# Nanobody substitutions against a DUF4258 protein

The target was a bacterial DUF4258 domain-containing protein.

Target sequence: MPILERIRYAVREQDYRISAHANEEMSEDYLTSEDVEKILLSGQIKKRFSRDPRGTRYEIAGKSTDGRRANVVCRFLPSQVLSIITAFVEEKDRE

Starting nanobody, numbered sequentially along the chain: QVQLQESGGGLVQAGGSLRLSCAASGSISTFDYAGWYRQAPGKQREFVAISLIRRTTYAGSVKGRFTISRDNAKNTVYLQMNSLEPEDTAVYYCNVLVLGREYWGQGTQVTVSA

A model of the two together, with the target as the first chain:
Amino acid sequence: MPILERIRYAVREQDYRISAHANEEMSEDYLTSEDVEKILLSGQIKKRFSRDPRGTRYEIAGKSTDGRRANVVCRFLPSQVLSIITAFVEEKDRE
Amino acid sequence: QVQLQESGGGLVQAGGSLRLSCAASGSISTFDYAGWYRQAPGKQREFVAISLIRRTTYAGSVKGRFTISRDNAKNTVYLQMNSLEPEDTAVYYCNVLVLGREYWGQGTQVTVSA
């Protein structure tokens, strides 16, 4: 299964969690868990960070419900649960 | 490829109700999400409502008045609009995600007279 399909499957199954750091950054950019889900379901892999000893991180670029360009960084935990590490709006769409 | 057809728009007096439908045809699978956006003349398109798999969210201006729902067997999403106000006047567009691809309808006009 391609990794993006696996990420989307985890979202559909609600088999993910949002880290405390991600919640803080989401609050700063007015992003909700619904926005994270939309970004992951409709977005594309922008970057892969494969040198992390805890596993590869994936940056998914997509759009929030209100149309802002935003990114979600995520990784699969050893439990196979998808962890949302951070989420943020792209610089030029920040207010 | 998926084709979307919105229907149910029209002219209604303030305080009235309309139900919009958006039916998908073509190479169809279950929607990952389905939603409604609207655009009034001279304004940017704005979010109205979205139905994700287990969550539904509304714009603040329509909460309590509008309800989104889906019939997955018919590949159709609905927007029930109650207590309509003149400021709800706009072209309403349905938006769906199917197999990672986003699709938009051509729009249906809703006009709310005072």
């Amino acid at each position: 299964m391609p990794i993006l399909e696996r990420i989307r499957y985890a979202v559909r199954e609600q088999d993910y969690r949002i880290s405390a750091h991600a919640n803080e950054e989401m609050s700063e950019d007015y992003l909700t868990s619904e926005d994270v889900e939309k970004i992951l379901l409709s977005g594309q892999i922008k970057k892969r960070f494969s040198r992390d000893p805890r596993g590869t991180r994936y940056e998914i670029a997509g759009k929030s419900t209100d149309g802002r360009r935003a990114n979600v960084v995520c990784r699969f935990l050893p439990s196979q649960v998808l962890s949302i590490i951070t989420a943020f709006v792209e610089e030029k769409d920040r207010e | 490829q998926v084709q979307l057809q919105e229907s149910g728009g029209g002219l209604v007096q303030a305080g009235g109700s309309l139900r919009l439908s958006c039916a998908a045809s073509g190479s169809i699978s279950t929607f990952d999400y389905a939603g409604w956006y609207r655009q009034a003349p001279g304004k940017q398109r704005e979010f109205v409502a979205i139905s994700l798999i287990r969550r539904t969210t509304y714009a603040g201006s329509v909460k309590g008045r509008f309800t989104i729902s889906r019939d997955n067997a018919k590949n159709t999403v609905y927007l029930q609009m109650n207590s309509l106000e003149p400021e709800d006047t706009a072209v309403y567009y349905c938006n769906v995600l199917v197999l990672g691809r986003e699709y938009w309808g051509q729009g249906t006009q809703v006009t709310v007279s005072a």

Every structure and every effect on binding described here came from computation rather than measurement.

## The three CDR loops

The first candidate combined Y33->H in the nanobody's CDR1 with L97->I in CDR3. Neither original residue had assignable contacts, because the starting design could not be placed reliably on the target. Predicted affinity was lower. The placement remained uncertain, and the two effects could not be separated.

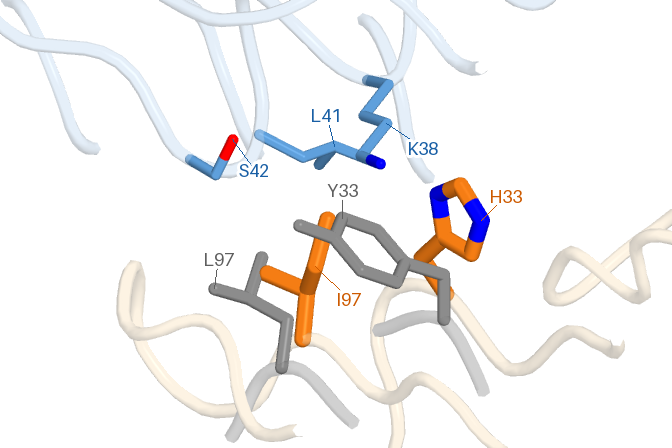
Y33->H and L97->I near target K38, L41 and S42, with old side chains in gray, new ones in orange and target residues in blue. In every panel, a dashed line is a polar contact in that particular model; the text goes by what most predictions agree on, which may be fewer bonds.

The starting design remained the template for I53->D, which replaced a hydrophobic CDR2 residue of unknown contacts with an acid. This candidate had lower predicted affinity. It too lacked a dependable binding mode, leaving the cause unclear.

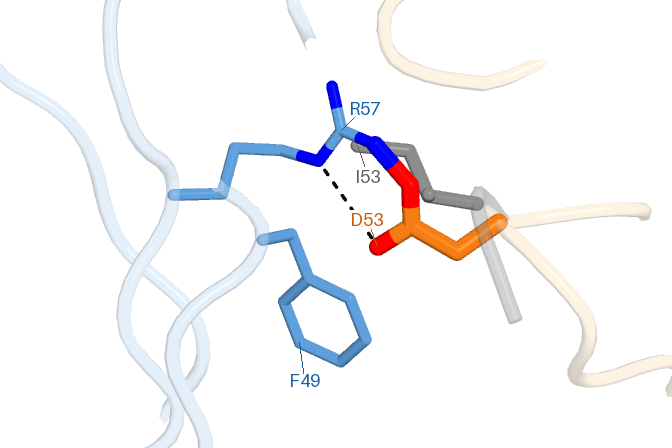
I53->D near target F49 and R57, with the old binder laid onto the new pose.

In CDR1, D32->I made the opposite exchange, removing an acid whose partners were likewise undefined. Predicted affinity fell. The charge may have been useful, but the model was too uncertain to show how.

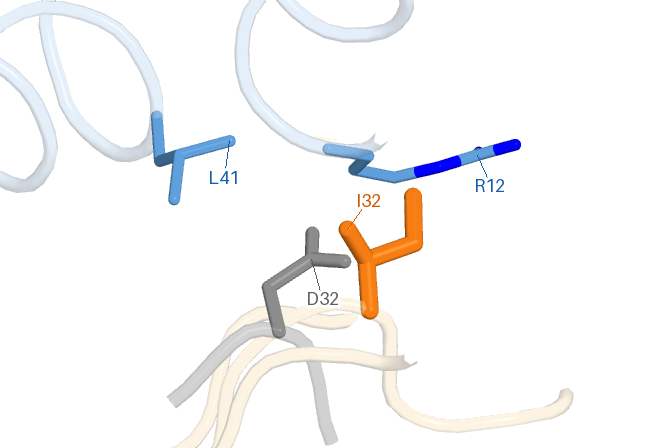
D32->I near target R12 and L41.

G100->S added a small polar side chain to CDR3, where the glycine had no established contacts. Predicted affinity was essentially unchanged. S100 formed a hydrogen bond to target R8, apparently with little net benefit, and the glycine was retained.

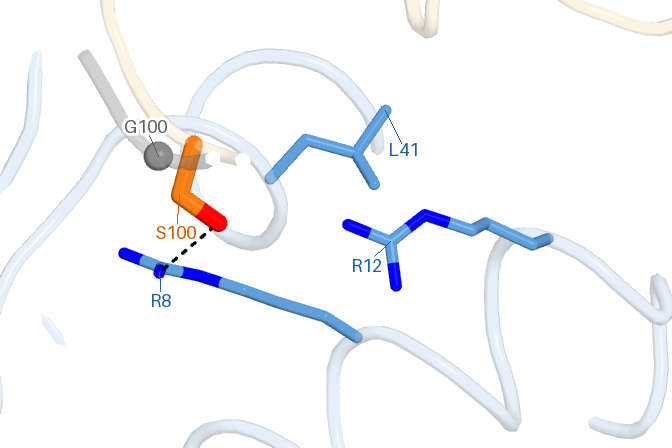
G100->S near target R8, R12 and L41.

R55->S shortened a charged CDR2 residue, also without known partners. The result was higher predicted affinity, and this candidate became the template. The complex now had a credible arrangement, with S55 lying against target E34 and hydrogen-bonding to it. A short polar group probably let the loop settle close to that helix.

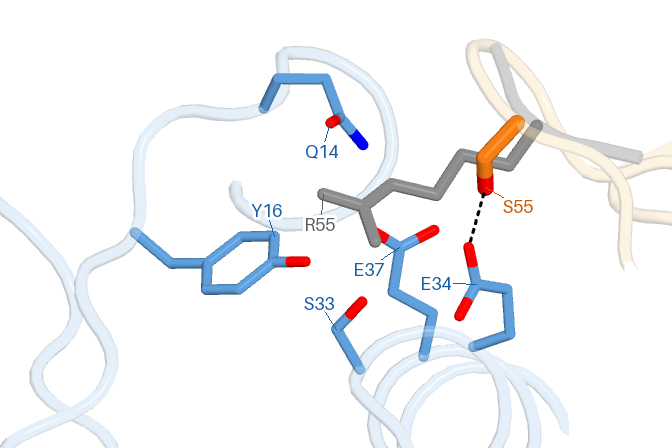
R55->S near target Q14, E34 and E37.

## The helix from E34 to S42

The nanobody's L97 rested against target L41 and S42. With L97->Q, predicted affinity was much lower. No reliable complex emerged, perhaps because glutamine kept the bulk of leucine while pressing a polar amide toward a hydrophobic side chain.

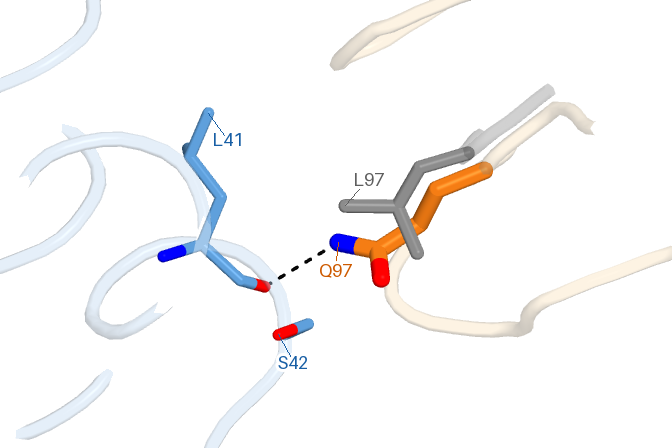
L97->Q near target L41 and S42.

L52->R altered a CDR2 leucine that packed against target E34. Predicted affinity dropped sharply, and the nanobody lost its defined placement. Although arginine could in principle pair with glutamate, the site seemed to suit a shorter, nonpolar side chain.

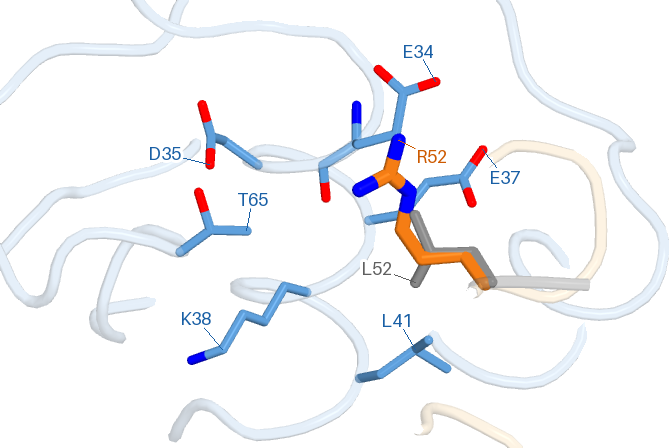
L52->R near target E34, E37 and K38, with the variant laid onto the earlier design's pose.

L97->A trimmed the leucine facing target L41 and S42 to a methyl group. This candidate had much higher predicted affinity and became the template. A97 only grazed S42, but the nanobody's Y33 gained packing against L41 and a hydrogen bond to S42, while its E102 formed a salt bridge with target K38. The leucine had probably held these partners apart, as the similarly bulky glutamine and isoleucine may also have done. A residue could thus touch the target and still stand in the way of better contacts.

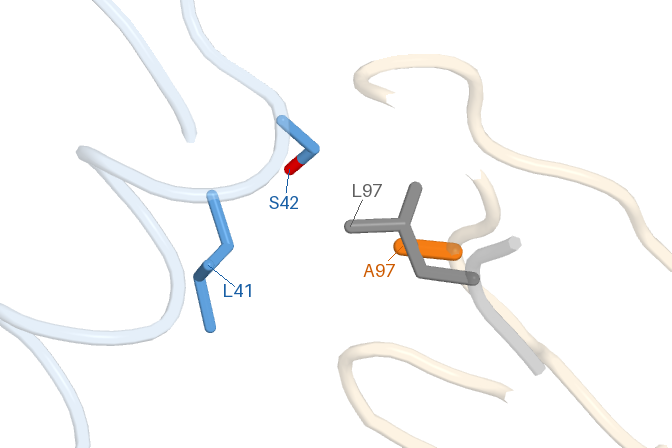
L97->A near target L41 and S42.

Y33->M replaced the tyrosine that now lay across target K38, L41 and S42 and hydrogen-bonded to S42. Predicted affinity was far lower, with no trustworthy model of the complex. Methionine was hydrophobic but offered neither a broad ring nor a hydroxyl, and the site probably used both.

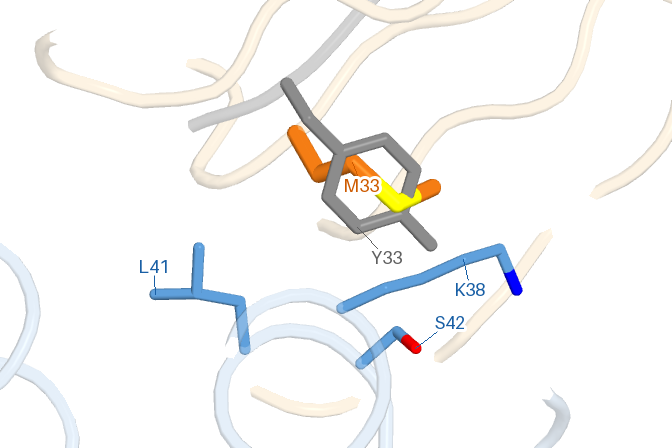
Y33->M near target K38, L41 and S42.

## The surface around R8, R12 and Q14

The nanobody's G100 made only glancing contact with target R8, L41, S42 and Q44. G100->K gave much lower predicted affinity and an uncertain placement. Lysine may have been too long for the space, and its charge may have been repelled by R8.

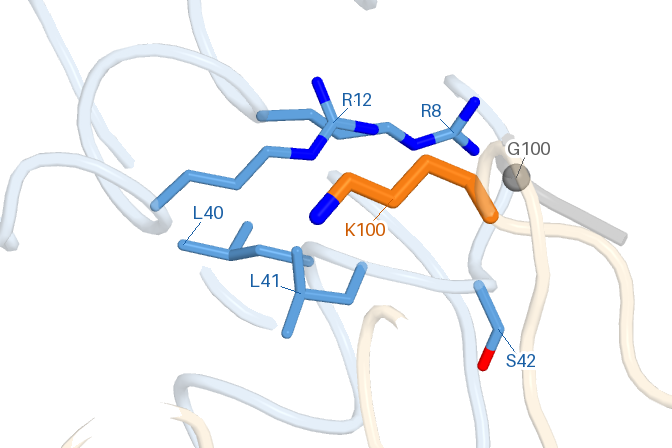
G100->K near target R8, R12 and L41, with the variant laid onto the earlier design's pose.

One candidate paired I53->V with T57->V in CDR2. I53 had packed against target R12, while T57 had just brushed target E34. Predicted affinity rose, and both substitutions entered the template. V53 contacted target Q14 as well as R12, V57 packed against E34, and the nanobody's L52 gained contact with target K38. Compact nonpolar groups plausibly fitted the hydrocarbon portions of these polar side chains, although neither valine could be credited individually.

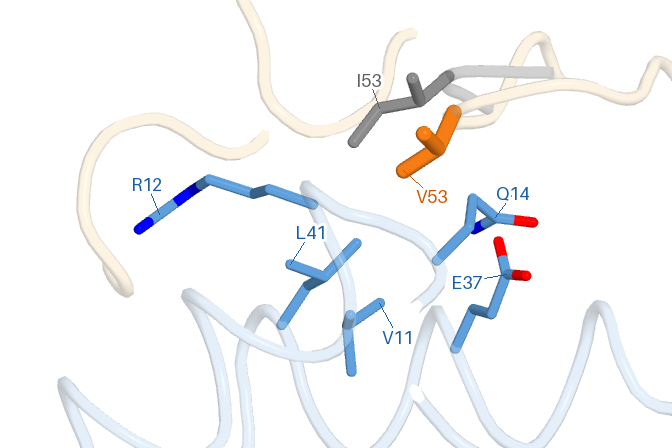
I53->V near target R12 and Q14.

L99->V shortened a CDR3 residue that lightly touched target R8 and R12. There was no appreciable change in predicted affinity. Valine made the same marginal contacts, suggesting that packing here contributed little, and the template kept leucine.

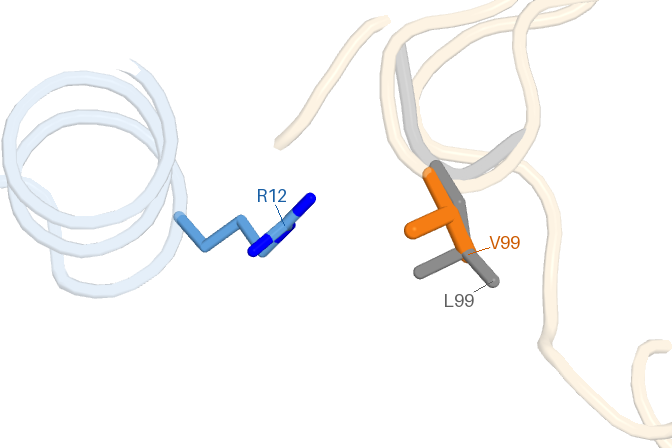
L99->V near target R12.

## The contacts with R8, R12 and E34

D32->K was combined with S55->G. The nanobody's D32 had formed a salt bridge with target R12 and packed against L41, while its S55 had packed against and hydrogen-bonded to target E34. Predicted affinity fell steeply, and no dependable complex remained. Charge reversal beside R12 was a plausible cause, consistent with the earlier D32->I result, but removing the serine hydroxyl could also have contributed.

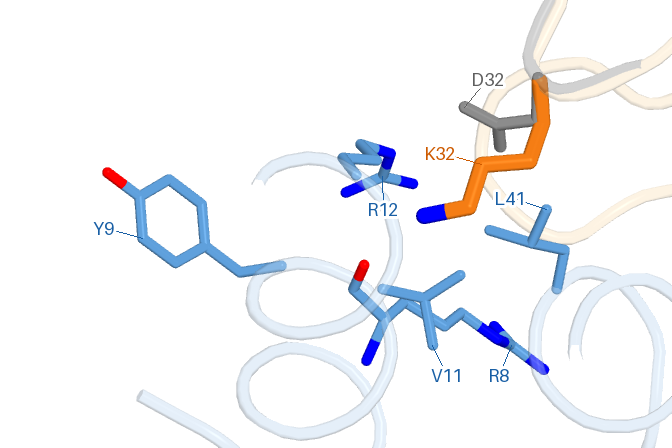
D32->K near target R8, R12 and L41, with the variant laid onto the earlier design's pose.

G100->N placed an amide where the nanobody's glycine skimmed target R8, L41, S42 and Q44. Much lower predicted affinity followed, even though N100 packed against R8 and hydrogen-bonded to it. These contacts did not explain the loss. Since serine had been tolerated in the starting design and lysine had not in a later one, the position may have had room for only a very small residue.

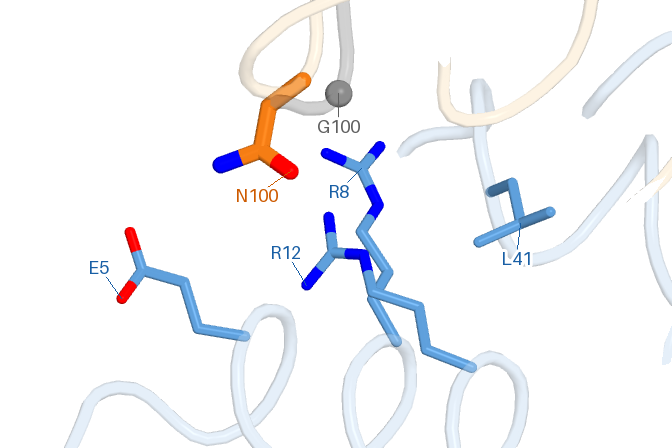
G100->N near target E5, R8 and R12.

S55->R restored the original arginine in place of the serine hydrogen-bonded to target E34. Predicted affinity was markedly lower. R55 packed against E34 and formed a salt bridge with it, but the nanobody's L52 lost contact with target K38. The long side chain probably shifted CDR2 at a cost greater than the ion pair could repay.

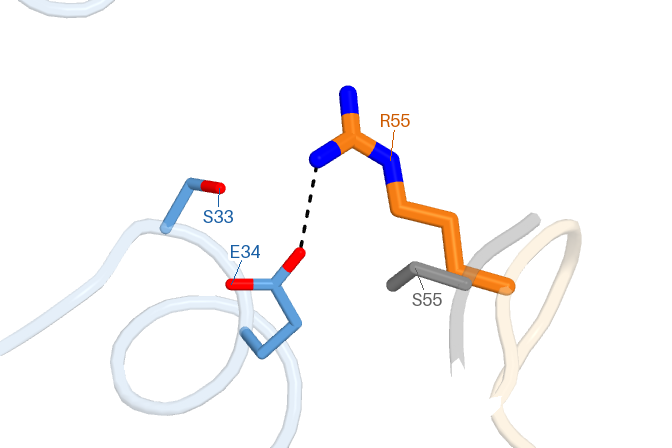
S55->R near target S33 and E34.

S55->V and G100->Y together changed the nanobody's hydrogen-bonding partner for target E34 and its glycine near target R8 and L41. This candidate had far lower predicted affinity and could not be positioned with confidence. Valine lacked the hydroxyl and tyrosine added considerable bulk, so either or both could have been responsible.

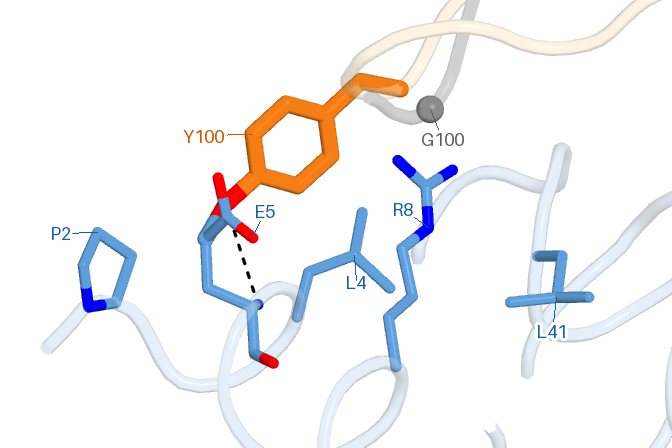
G100->Y near target L4, R8 and L41.

## The region around K38 and T65

Y33->P removed the nanobody's ring from target K38, L41 and S42, together with its hydrogen bond to S42. Predicted affinity declined greatly, and the binding mode became uncertain. Like methionine, proline could not reproduce the tyrosine's interactions, and it may also have distorted the backbone.

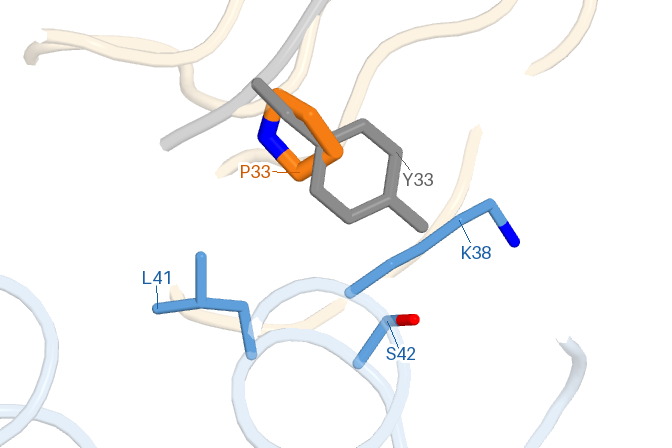
Y33->P near target K38, L41 and S42, with the variant laid onto the earlier design's pose.

I50->Y in CDR2 accompanied L99->E in CDR3. I50 had packed against target K38 and T65, and L99 had grazed target R8 and R12. The pair gave much lower predicted affinity. Both new residues kept the same partners, so the contacts did not account for the decline. Tyrosine may have crowded its site, and E99 formed no salt bridge with either arginine.

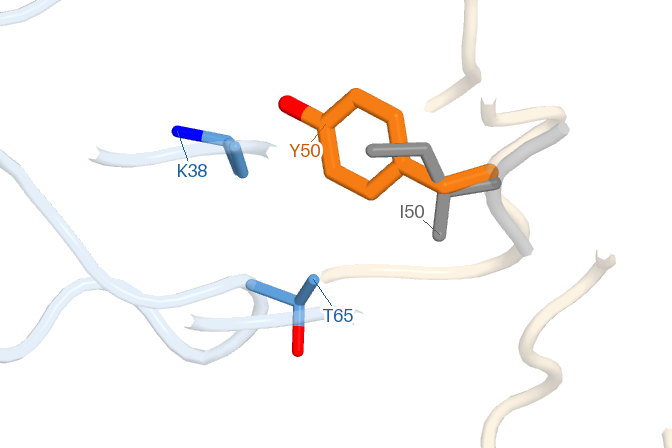
I50->Y near target K38 and T65.

## What the predictions favored

The best design carried I53->V, R55->S, T57->V and L97->A. It had a confidently modelled interface and much higher predicted affinity than the starting nanobody.

Final sequence: QVQLQESGGGLVQAGGSLRLSCAASGSISTFDYAGWYRQAPGKQREFVAISLVRSTVYAGSVKGRFTISRDNAKNTVYLQMNSLEPEDTAVYYCNVAVLGREYWGQGTQVTVSA

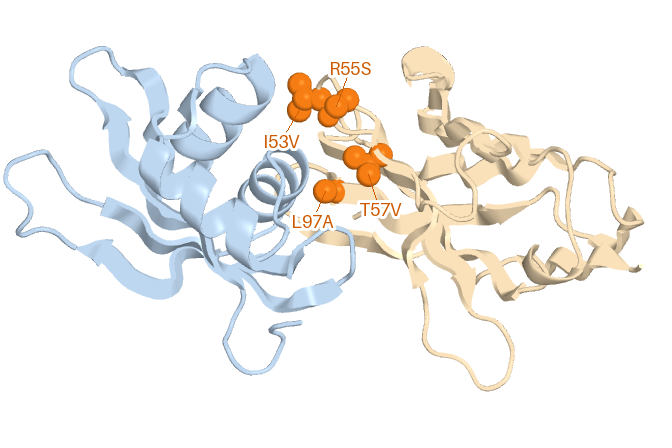
The final complex, with the target in pale blue, the nanobody in pale orange and side chains that differ from the start as orange spheres.

The predictions favored a close fit along the target helix bearing E34, K38, L41 and S42. On the nanobody, this called for tyrosine at 33 to cover the helix and hydrogen-bond to S42, with a small residue at 97 that apparently left it room. Acidic D32 and E102 paired with target R12 and K38, respectively.

In CDR2, the preferred design used aliphatic side chains: I50 against target K38 and T65, L52 against E34 and K38, V53 against R12 and Q14, and V57 against E34. Short, polar S55 supplied a hydrogen bond to E34. The nanobody's R54 also touched target Q14, while framework F47 packed against target T65 and framework Y37 hydrogen-bonded to its backbone. R54, F47, Y37 and E102 were never varied, so their importance was inferred from contacts alone.

The predictions disfavored bulk at nanobody positions 97 and 100, arginine at 52 or 55, and loss of Y33 or D32. A new hydrogen bond or salt bridge was not enough by itself: the favored side chains were those that let their neighbors meet the target as well.